The target is pseudoazurin, from Pseudomonadota.

Target sequence: MKKILFCATLLAAMSAHAANYDIKMLNTGKDGSMVFEPAFVKAKVGDTVTFKASTTGHSVKSQAVPKGAESFVSGEDEELVVKLTHEGVYVYNCPPHRMMNMSGIIQVGKPTNLSEVKPVVAELENRSMQNKGRLTGYLNQVK

Starting binder, a 72-residue minibinder: QRREEEALKALDKLLEKAGFDPFMREAMREELRKEFRKKGFSLKAVREFFEKLPEDYRPYLEEFEKAFRKLQ

Predicted starting complex, target first:
Amino acid sequence: MKKILFCATLLAAMSAHAANYDIKMLNTGKDGSMVFEPAFVKAKVGDTVTFKASTTGHSVKSQAVPKGAESFVSGEDEELVVKLTHEGVYVYNCPPHRMMNMSGIIQVGKPTNLSEVKPVVAELENRSMQNKGRLTGYLNQVK
Amino acid sequence: QRREEEALKALDKLLEKAGFDPFMREAMREELRKEFRKKGFSLKAVREFFEKLPEDYRPYLEEFEKAFRKLQ
Repeated sequence: MKKILFCATLLAAMSAHAANYDIKMLNTGKDGSMVFEPAFVKAKVGDTVTFKASTTGHSVKSQAVPKGAESFVSGEDEELVVKLTHEGVYVYNCPPHRMMNMSGIIQVGKPTNLSEVKPVVAELENRSMQNKGRLTGYLNQVK
Repeated sequence: QRREEEALKALDKLLEKAGFDPFMREAMREELRKEFRKKGFSLKAVREFFEKLPEDYRPYLEEFEKAFRKLQ
């Protein structure tokens, strides 16, 4: 009687499947006018975000990134994929709609650069005429 | 007030010519309307409105001021 010992190496498919987060650029969303949705994303190093041109007239520009991370910017109505290469907080906005505080936050792991981010958020809030406090509210979700 | 509405229409026309999208034009009209309610229908309110905007909007102040003066 032949005993076949099958050692199934249960390679836990804790595969490093990088997650992707779609972020819509919207004229109107759950948070009101001129929003990124979701406006707060918590991710891990190696994940991606995809900025979707879901409505017209929008672009995205990083306003703060973790030390060593690359800044990013899109053209108007351009879909942009950003690989999250560094731990920390990313702050971004839509430059055409900055007075309406169209902006968002990505937290990647630990918030290593929070002290550098806070004054950037304060300046973006100061330059806004509508939806003041919105970006501060998103930053307050960073844990 | 009728003069206030004429000023807001003049702003809209200037911003449309400059290529601003309708949502941005509405937002700017809303904020100028707030300045008028706060500070009255005056050149001071117009100048303070533009001082709150990013500096790339400052070139439109001079042209709008000319239109606004005609309404006073």

All structures and binding outcomes described here are computed predictions, not measurements.

What do the binder mutations F49K+P54R do to the starting design?

Prediction: The pair is expected to reduce affinity. In the starting design, the binder's F49, in helix 3, rests against target M129, and its loop residue P54 lies against target R98. The variant cannot be placed reliably on the target. Lysine puts a charge beside a greasy methionine, and arginine brings a positive charge toward another arginine, so either could be responsible. The starting design remains the working design.

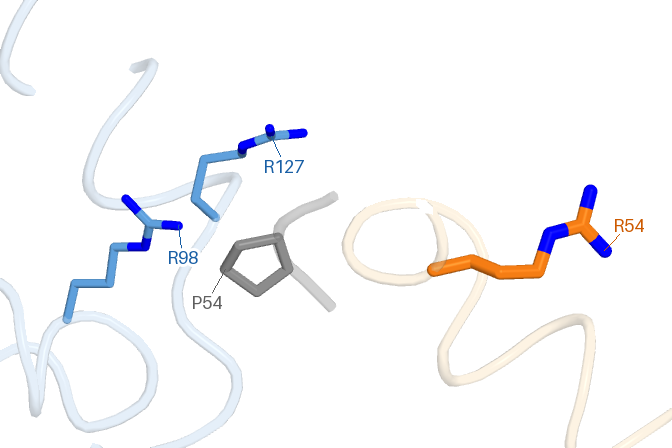
P54R near target R98 and R127, with the variant laid onto the earlier design's pose; in close-ups the old side chain is gray, the new one orange and the target's residues blue. Only one of the repeated predictions is pictured each time, with dashes for its possible hydrogen bonds; only those that persist from model to model count as bonds in the text.

What happens when L53A shortens a side chain in the binder's loop?

Prediction: Affinity is expected to stay about the same. L53 sits against target M129, which alanine only grazes. Meanwhile, binder M24 gains contact with target H97, and binder P54 with target M99. These gains may offset the loss, and leucine's bulk appears dispensable. The mutation is not kept.

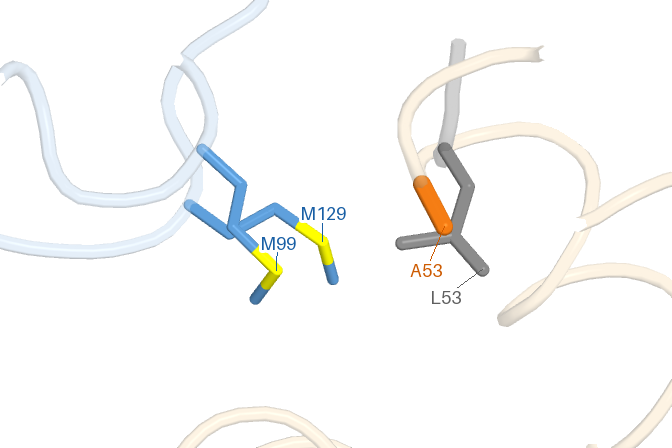
L53A with target M99 and M129.

How does the binder fare with E30Q+K52R?

Prediction: These mutations are expected to enhance affinity. In binder helix 2, E30 hardly reaches target Q130, whereas Q30 forms a hydrogen bond with it. An amide can donate as well as accept hydrogen bonds, which may make glutamine the better partner. In helix 3, R52 leans on target M129 as K52 did. The new bond is a plausible source of the gain, but neither mutation is tested alone. Both enter the working design.

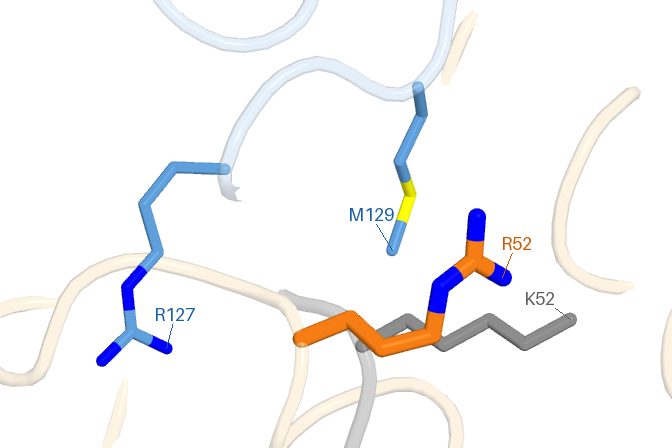
K52R with target R127 and M129.

What comes of A27W, in binder helix 2?

Prediction: A reduction in affinity is expected. The binder's A27 sits against target M100, and with tryptophan there, no dependable binding arrangement emerges. Both side chains are hydrophobic, so size is the likely problem: where a methyl group already reaches the target, a double ring may hold the helix away. A27 stays.

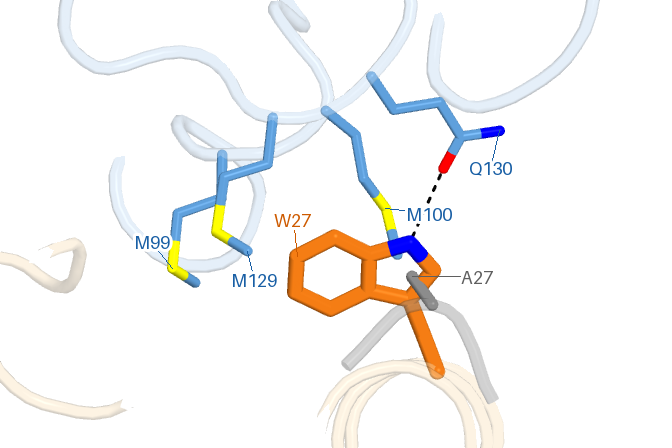
A27W with target M99, M100, M129 and Q130.

How does D21L+L53E, in the binder's loops, compare with the working design?

Prediction: It is expected to reduce affinity greatly. Binder D21 hydrogen-bonds to target H97, and in the working design L53 touches target M99 and M129. The variant's position on the target is uncertain. Leucine's side chain cannot make the hydrogen bond, and glutamate would bring a charge against nonpolar methionines. Either could hurt, and neither is kept.

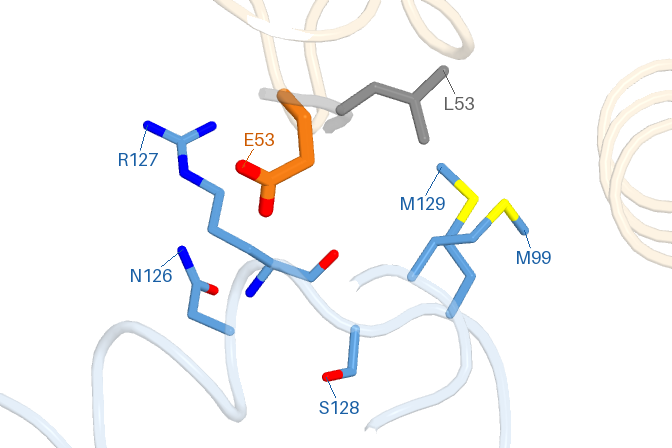
L53E near target M99, N126, R127, S128 and M129, with the variant laid onto the earlier design's pose.

What follows from F23L+D56P?

Prediction: Affinity is expected to fall sharply. The binder's F23, in helix 2, lies against target N27 and M34, while D56, in helix 4, forms a salt bridge with target R98. No trustworthy complex is predicted for the variant. Leucine gives up the flat ring, and proline removes the negative charge and restricts the backbone. This step cannot divide the cost between them, and the working design stands.

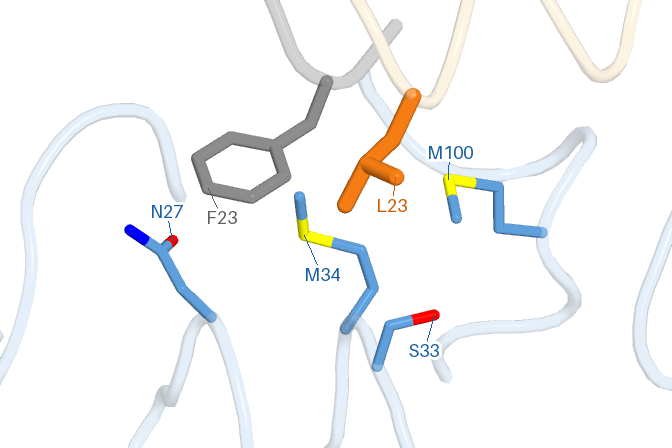
F23L with target N27, S33, M34 and M100.

What is the effect of E31H+P54Y?

Prediction: The expected result is a large reduction in affinity. From binder helix 2, E31 runs alongside target M99, M129 and Q130 and hydrogen-bonds to Q130. Binder P54 meets target R98. With both replaced, the binder finds no convincing placement. Histidine may be unable to copy glutamate's flexible reach, while tyrosine adds bulk and removes proline's constraint on the loop. Both mutations are dropped.

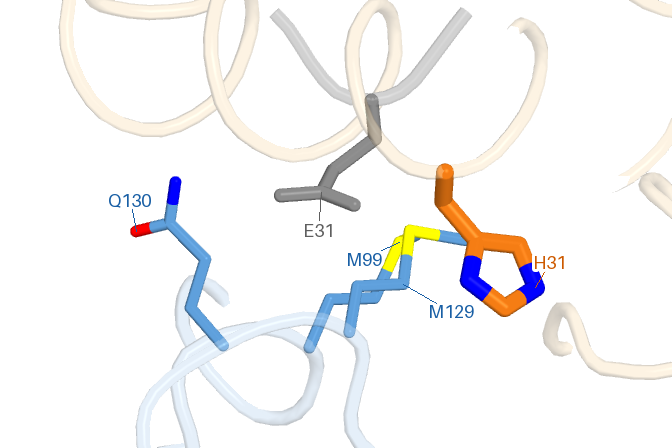
E31H with target M99, M129 and Q130.

What does F49I do on its own?

Prediction: This mutation is expected to reduce affinity markedly. The contact between binder F49 and target M129 gives way to a complex too uncertain to interpret. Isoleucine is hydrophobic too, so greasiness alone seems insufficient. Aromatic rings pair well with methionine sulfur, and this ring may also support the binder's own fold. Either role would fit the earlier result with F49K+P54R. F49 is retained.

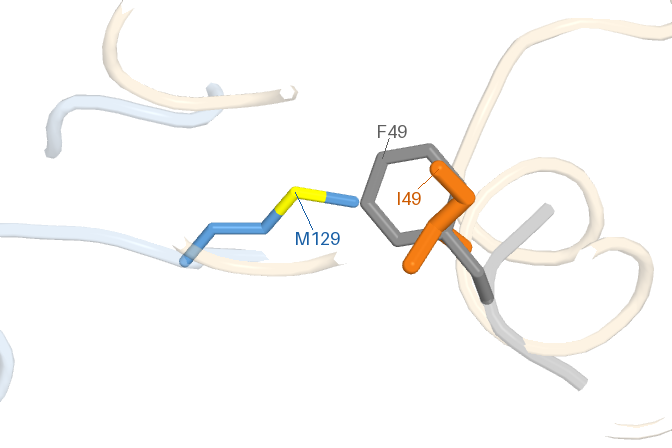
F49I with target M129.

Where does E31N+L53W leave the binder?

Prediction: Its affinity is expected to be much reduced, and its placement on the target becomes doubtful. Asparagine is shorter than binder E31 and may fall short of the hydrogen bond to target Q130. Tryptophan may crowd target M99 and M129, which binder L53 touches. Crowding would be consistent with alanine being tolerated there, though the two effects cannot be separated. Neither mutation goes forward.

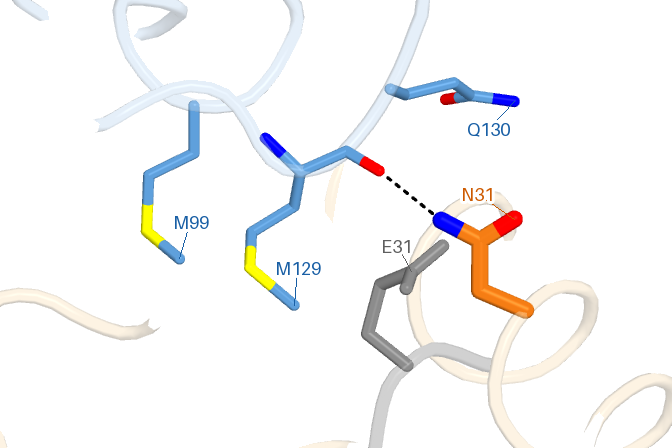
E31N with target M99, M129 and Q130.

How does the binder respond to F23H?

Prediction: Little change in affinity is expected. Like phenylalanine, the binder's H23 lies against target N27 and M34, and it adds a hydrogen bond to N27. Elsewhere, binder R52 loses contact with target M129. A flat ring seems to suit this site even when it is polar, but the extra bond brings no net predicted benefit. The working design keeps F23.

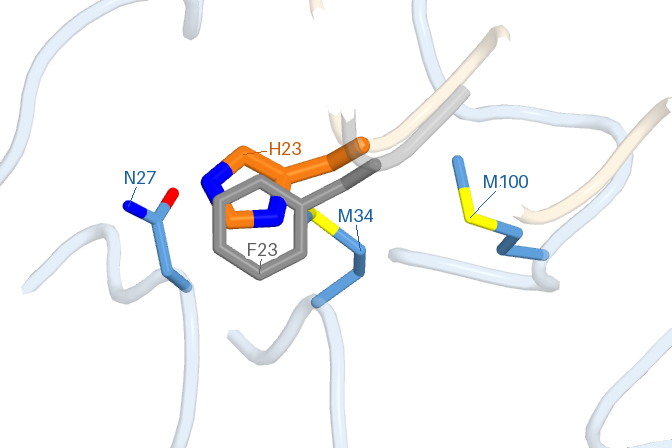
F23H with target N27, M34 and M100.

What about M28Q+E31N, both in binder helix 2?

Prediction: A steep drop in affinity is expected. Binder M28 makes a nonpolar contact with target M99, and E31 lies along the same methionine while bonding to target Q130. The variant has no reliable bound arrangement. Glutamine is close to methionine in length but polar, and asparagine again shortens position 31. Every variant replacing E31 has fared badly, which suggests it matters, although each carried a second mutation. This pair is set aside.

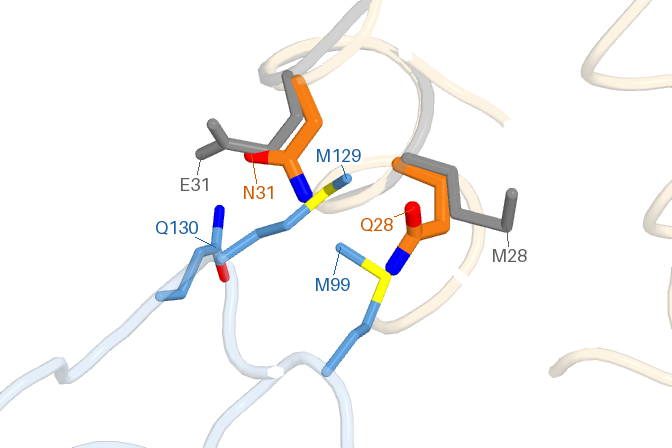
M28Q+E31N near target M99, M129 and Q130, with the variant laid onto the earlier design's pose.

What does R52F+P54L change?

Prediction: Together they are expected to reduce affinity substantially. Binder R52 leans on target M129 and binder P54 on target R98, but the variant cannot be positioned with any certainty. More hydrophobic side chains do not automatically make a better interface. The loop may depend on proline's rigidity, which would fit the arginine and tyrosine variants as well, but P54 is never changed alone. The working design is unchanged.

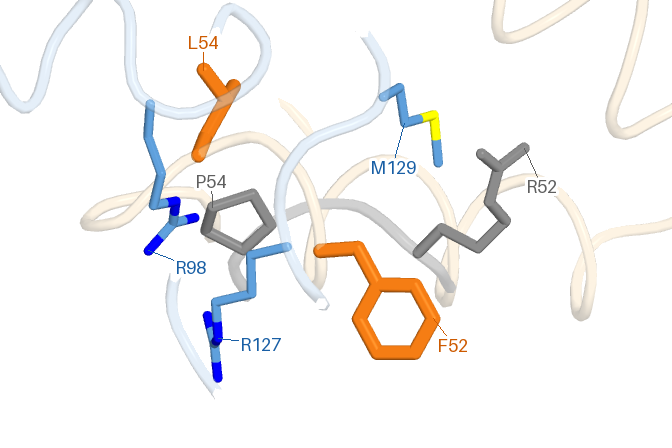
R52F+P54L with target R98, R127 and M129.

What happens with M24V, in binder helix 2?

Prediction: It is expected to enhance affinity greatly. Binder M24 rests on target M99, whereas the shorter valine lightly brushes target P96, H97, M99 and M100. Binder A27 also gains contact with M99. Such light contacts do not fully explain so large a gain. One possibility is that a compact side chain lets the helix settle more snugly against this target loop. M24V joins the working design.

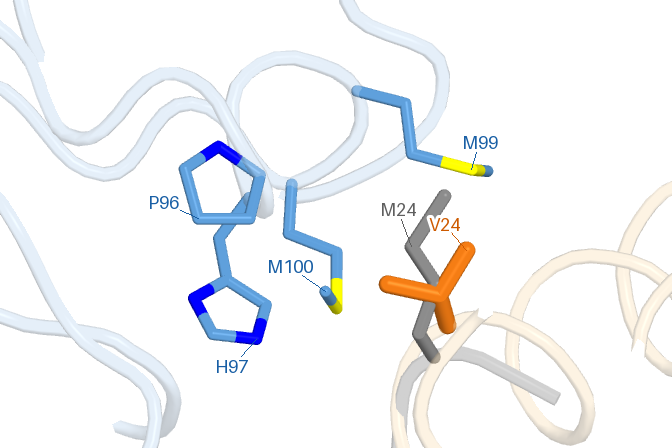
M24V with target P96, H97, M99 and M100.

How does L53A fare when combined as L53A+D56E?

Prediction: Enhanced affinity is expected. At binder position 53, alanine gives up leucine's contact with target M99 but keeps the one with M129, and neighboring P54 now reaches M129 too. Binder E56 preserves the salt bridge that D56 made with target R98, perhaps with better geometry because it is longer. L53A alone made little difference earlier, but that was in a different background, so D56E cannot take sole credit. Both are carried forward.

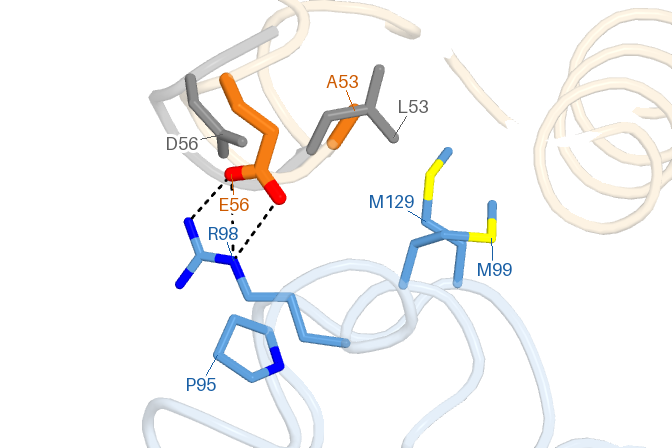
L53A+D56E with target P95, R98, M99 and M129.

What do E4V+K44E, in binder helices 1 and 3, contribute?

Prediction: Affinity is expected to be essentially unchanged. Neither position makes lasting contact with the target before or after mutation, which probably explains the tolerance. Elsewhere, binder R58 comes close to target R127, a pairing of like charges with no evident net cost. The mutations are not adopted.

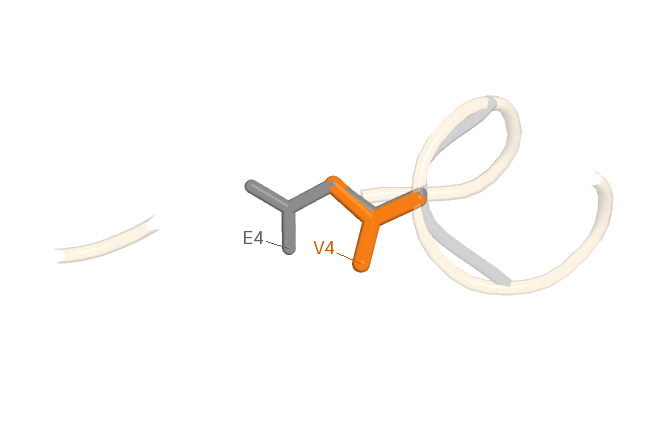
E4V, with no target residue close enough to be drawn.

Does R29K, in binder helix 2, alter the picture?

Prediction: No appreciable change in affinity is expected. Although position 29 lies between the binder's interface residues M28 and Q30, neither arginine nor lysine there engages the target consistently. Neighbors in a helix point in different directions, and this swap also preserves the charge. R29 remains.

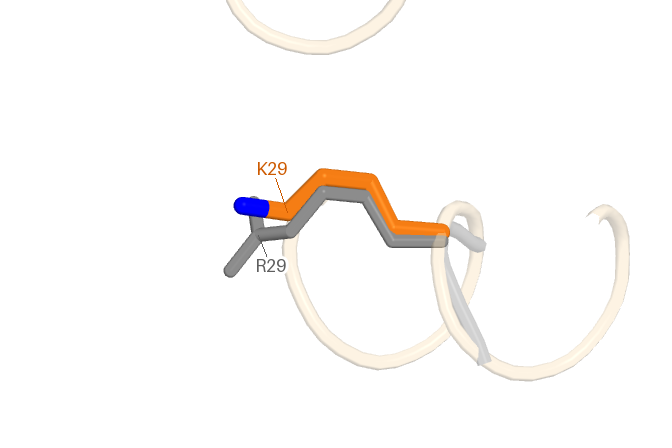
R29K, with no target residue near enough to be shown.

What results from P22R+E51S?

Prediction: The pair is expected to leave affinity about where it was. Binder position 22, in helix 2, has no persistent target contact as either residue. Position 51, in helix 3, makes a backbone hydrogen bond to target R127 as both glutamate and serine, so that bond appears indifferent to the swap. Binder R58 again approaches the like-charged R127. Neither mutation is kept.

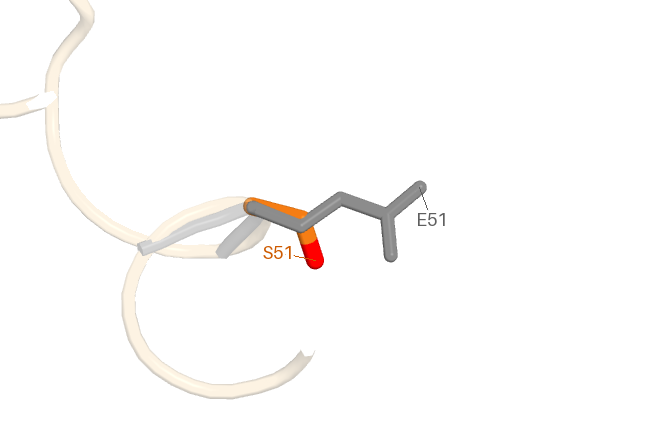
E51S, with no target residue close enough to be drawn.

How does F23L+E55Q compare with the working design?

Prediction: This combination is expected to reduce affinity. The binder's L23 still touches target M34 but loses the contact that F23 made with target N27. In helix 4, binder E55 forms a salt bridge with target R98, while neutral Q55 loses it and only skims target R127. Binder R58 also sits near R127. Both the lost ring contact and the lost charge pair are plausible causes, and the mutations are discarded.

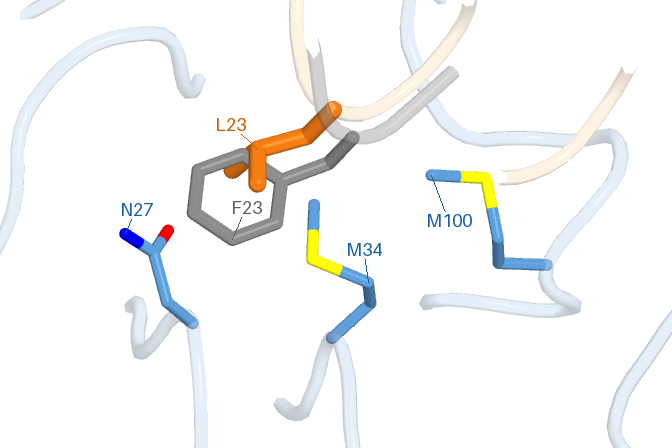
F23L with target N27, M34 and M100.

The best design overall carries M24V+E30Q+K52R+L53A+D56E. It is expected to bind much more strongly than the starting design, and its interface is predicted with confidence.

Final sequence: QRREEEALKALDKLLEKAGFDPFVREAMRQELRKEFRKKGFSLKAVREFFERAPEEYRPYLEEFEKAFRKLQ

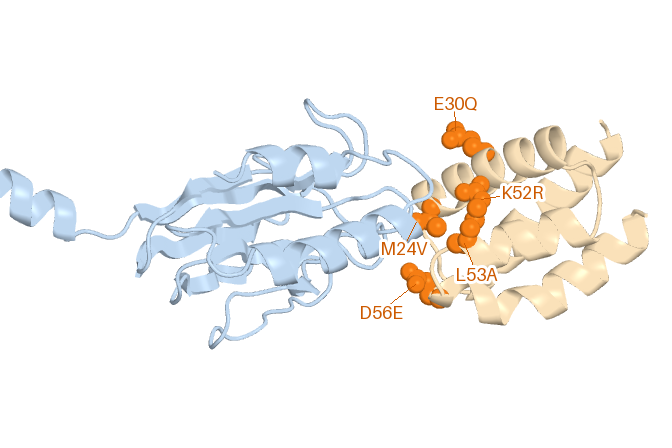
The whole final complex, with the target pale blue, the binder pale orange and the side chains that differ from the start as orange spheres.

On this target, the predictions favor a close, largely nonpolar fit against the loop methionines M99, M100 and M129. The binder's V24, A27, M28 and Y57 cover M99 and M100, while F49, A53 and P54 meet M129. Compact side chains suit binder positions 24 and 27, and alanine suffices at 53. Position 49 favors phenylalanine, and position 23 a flat ring, phenylalanine or histidine, against target N27 and M34.

Around these contacts, the favored design offers polar partners. Binder D21 hydrogen-bonds to target H97, Q30 and E31 bond to target Q130, and the acidic E55 and E56 pair with target R98. The backbone at binder position 51 bonds to target R127.

The predictions argue most directly against tryptophan at binder position 27 and isoleucine at 49. With less certainty, because the mutations came in pairs, they also disfavor replacing D21, M28, E31 or P54, putting leucine at 23, phenylalanine at 52 or a charged or bulky residue at 53, and removing the negative charges that face target R98. The changes tried away from the interface offer no predicted gain.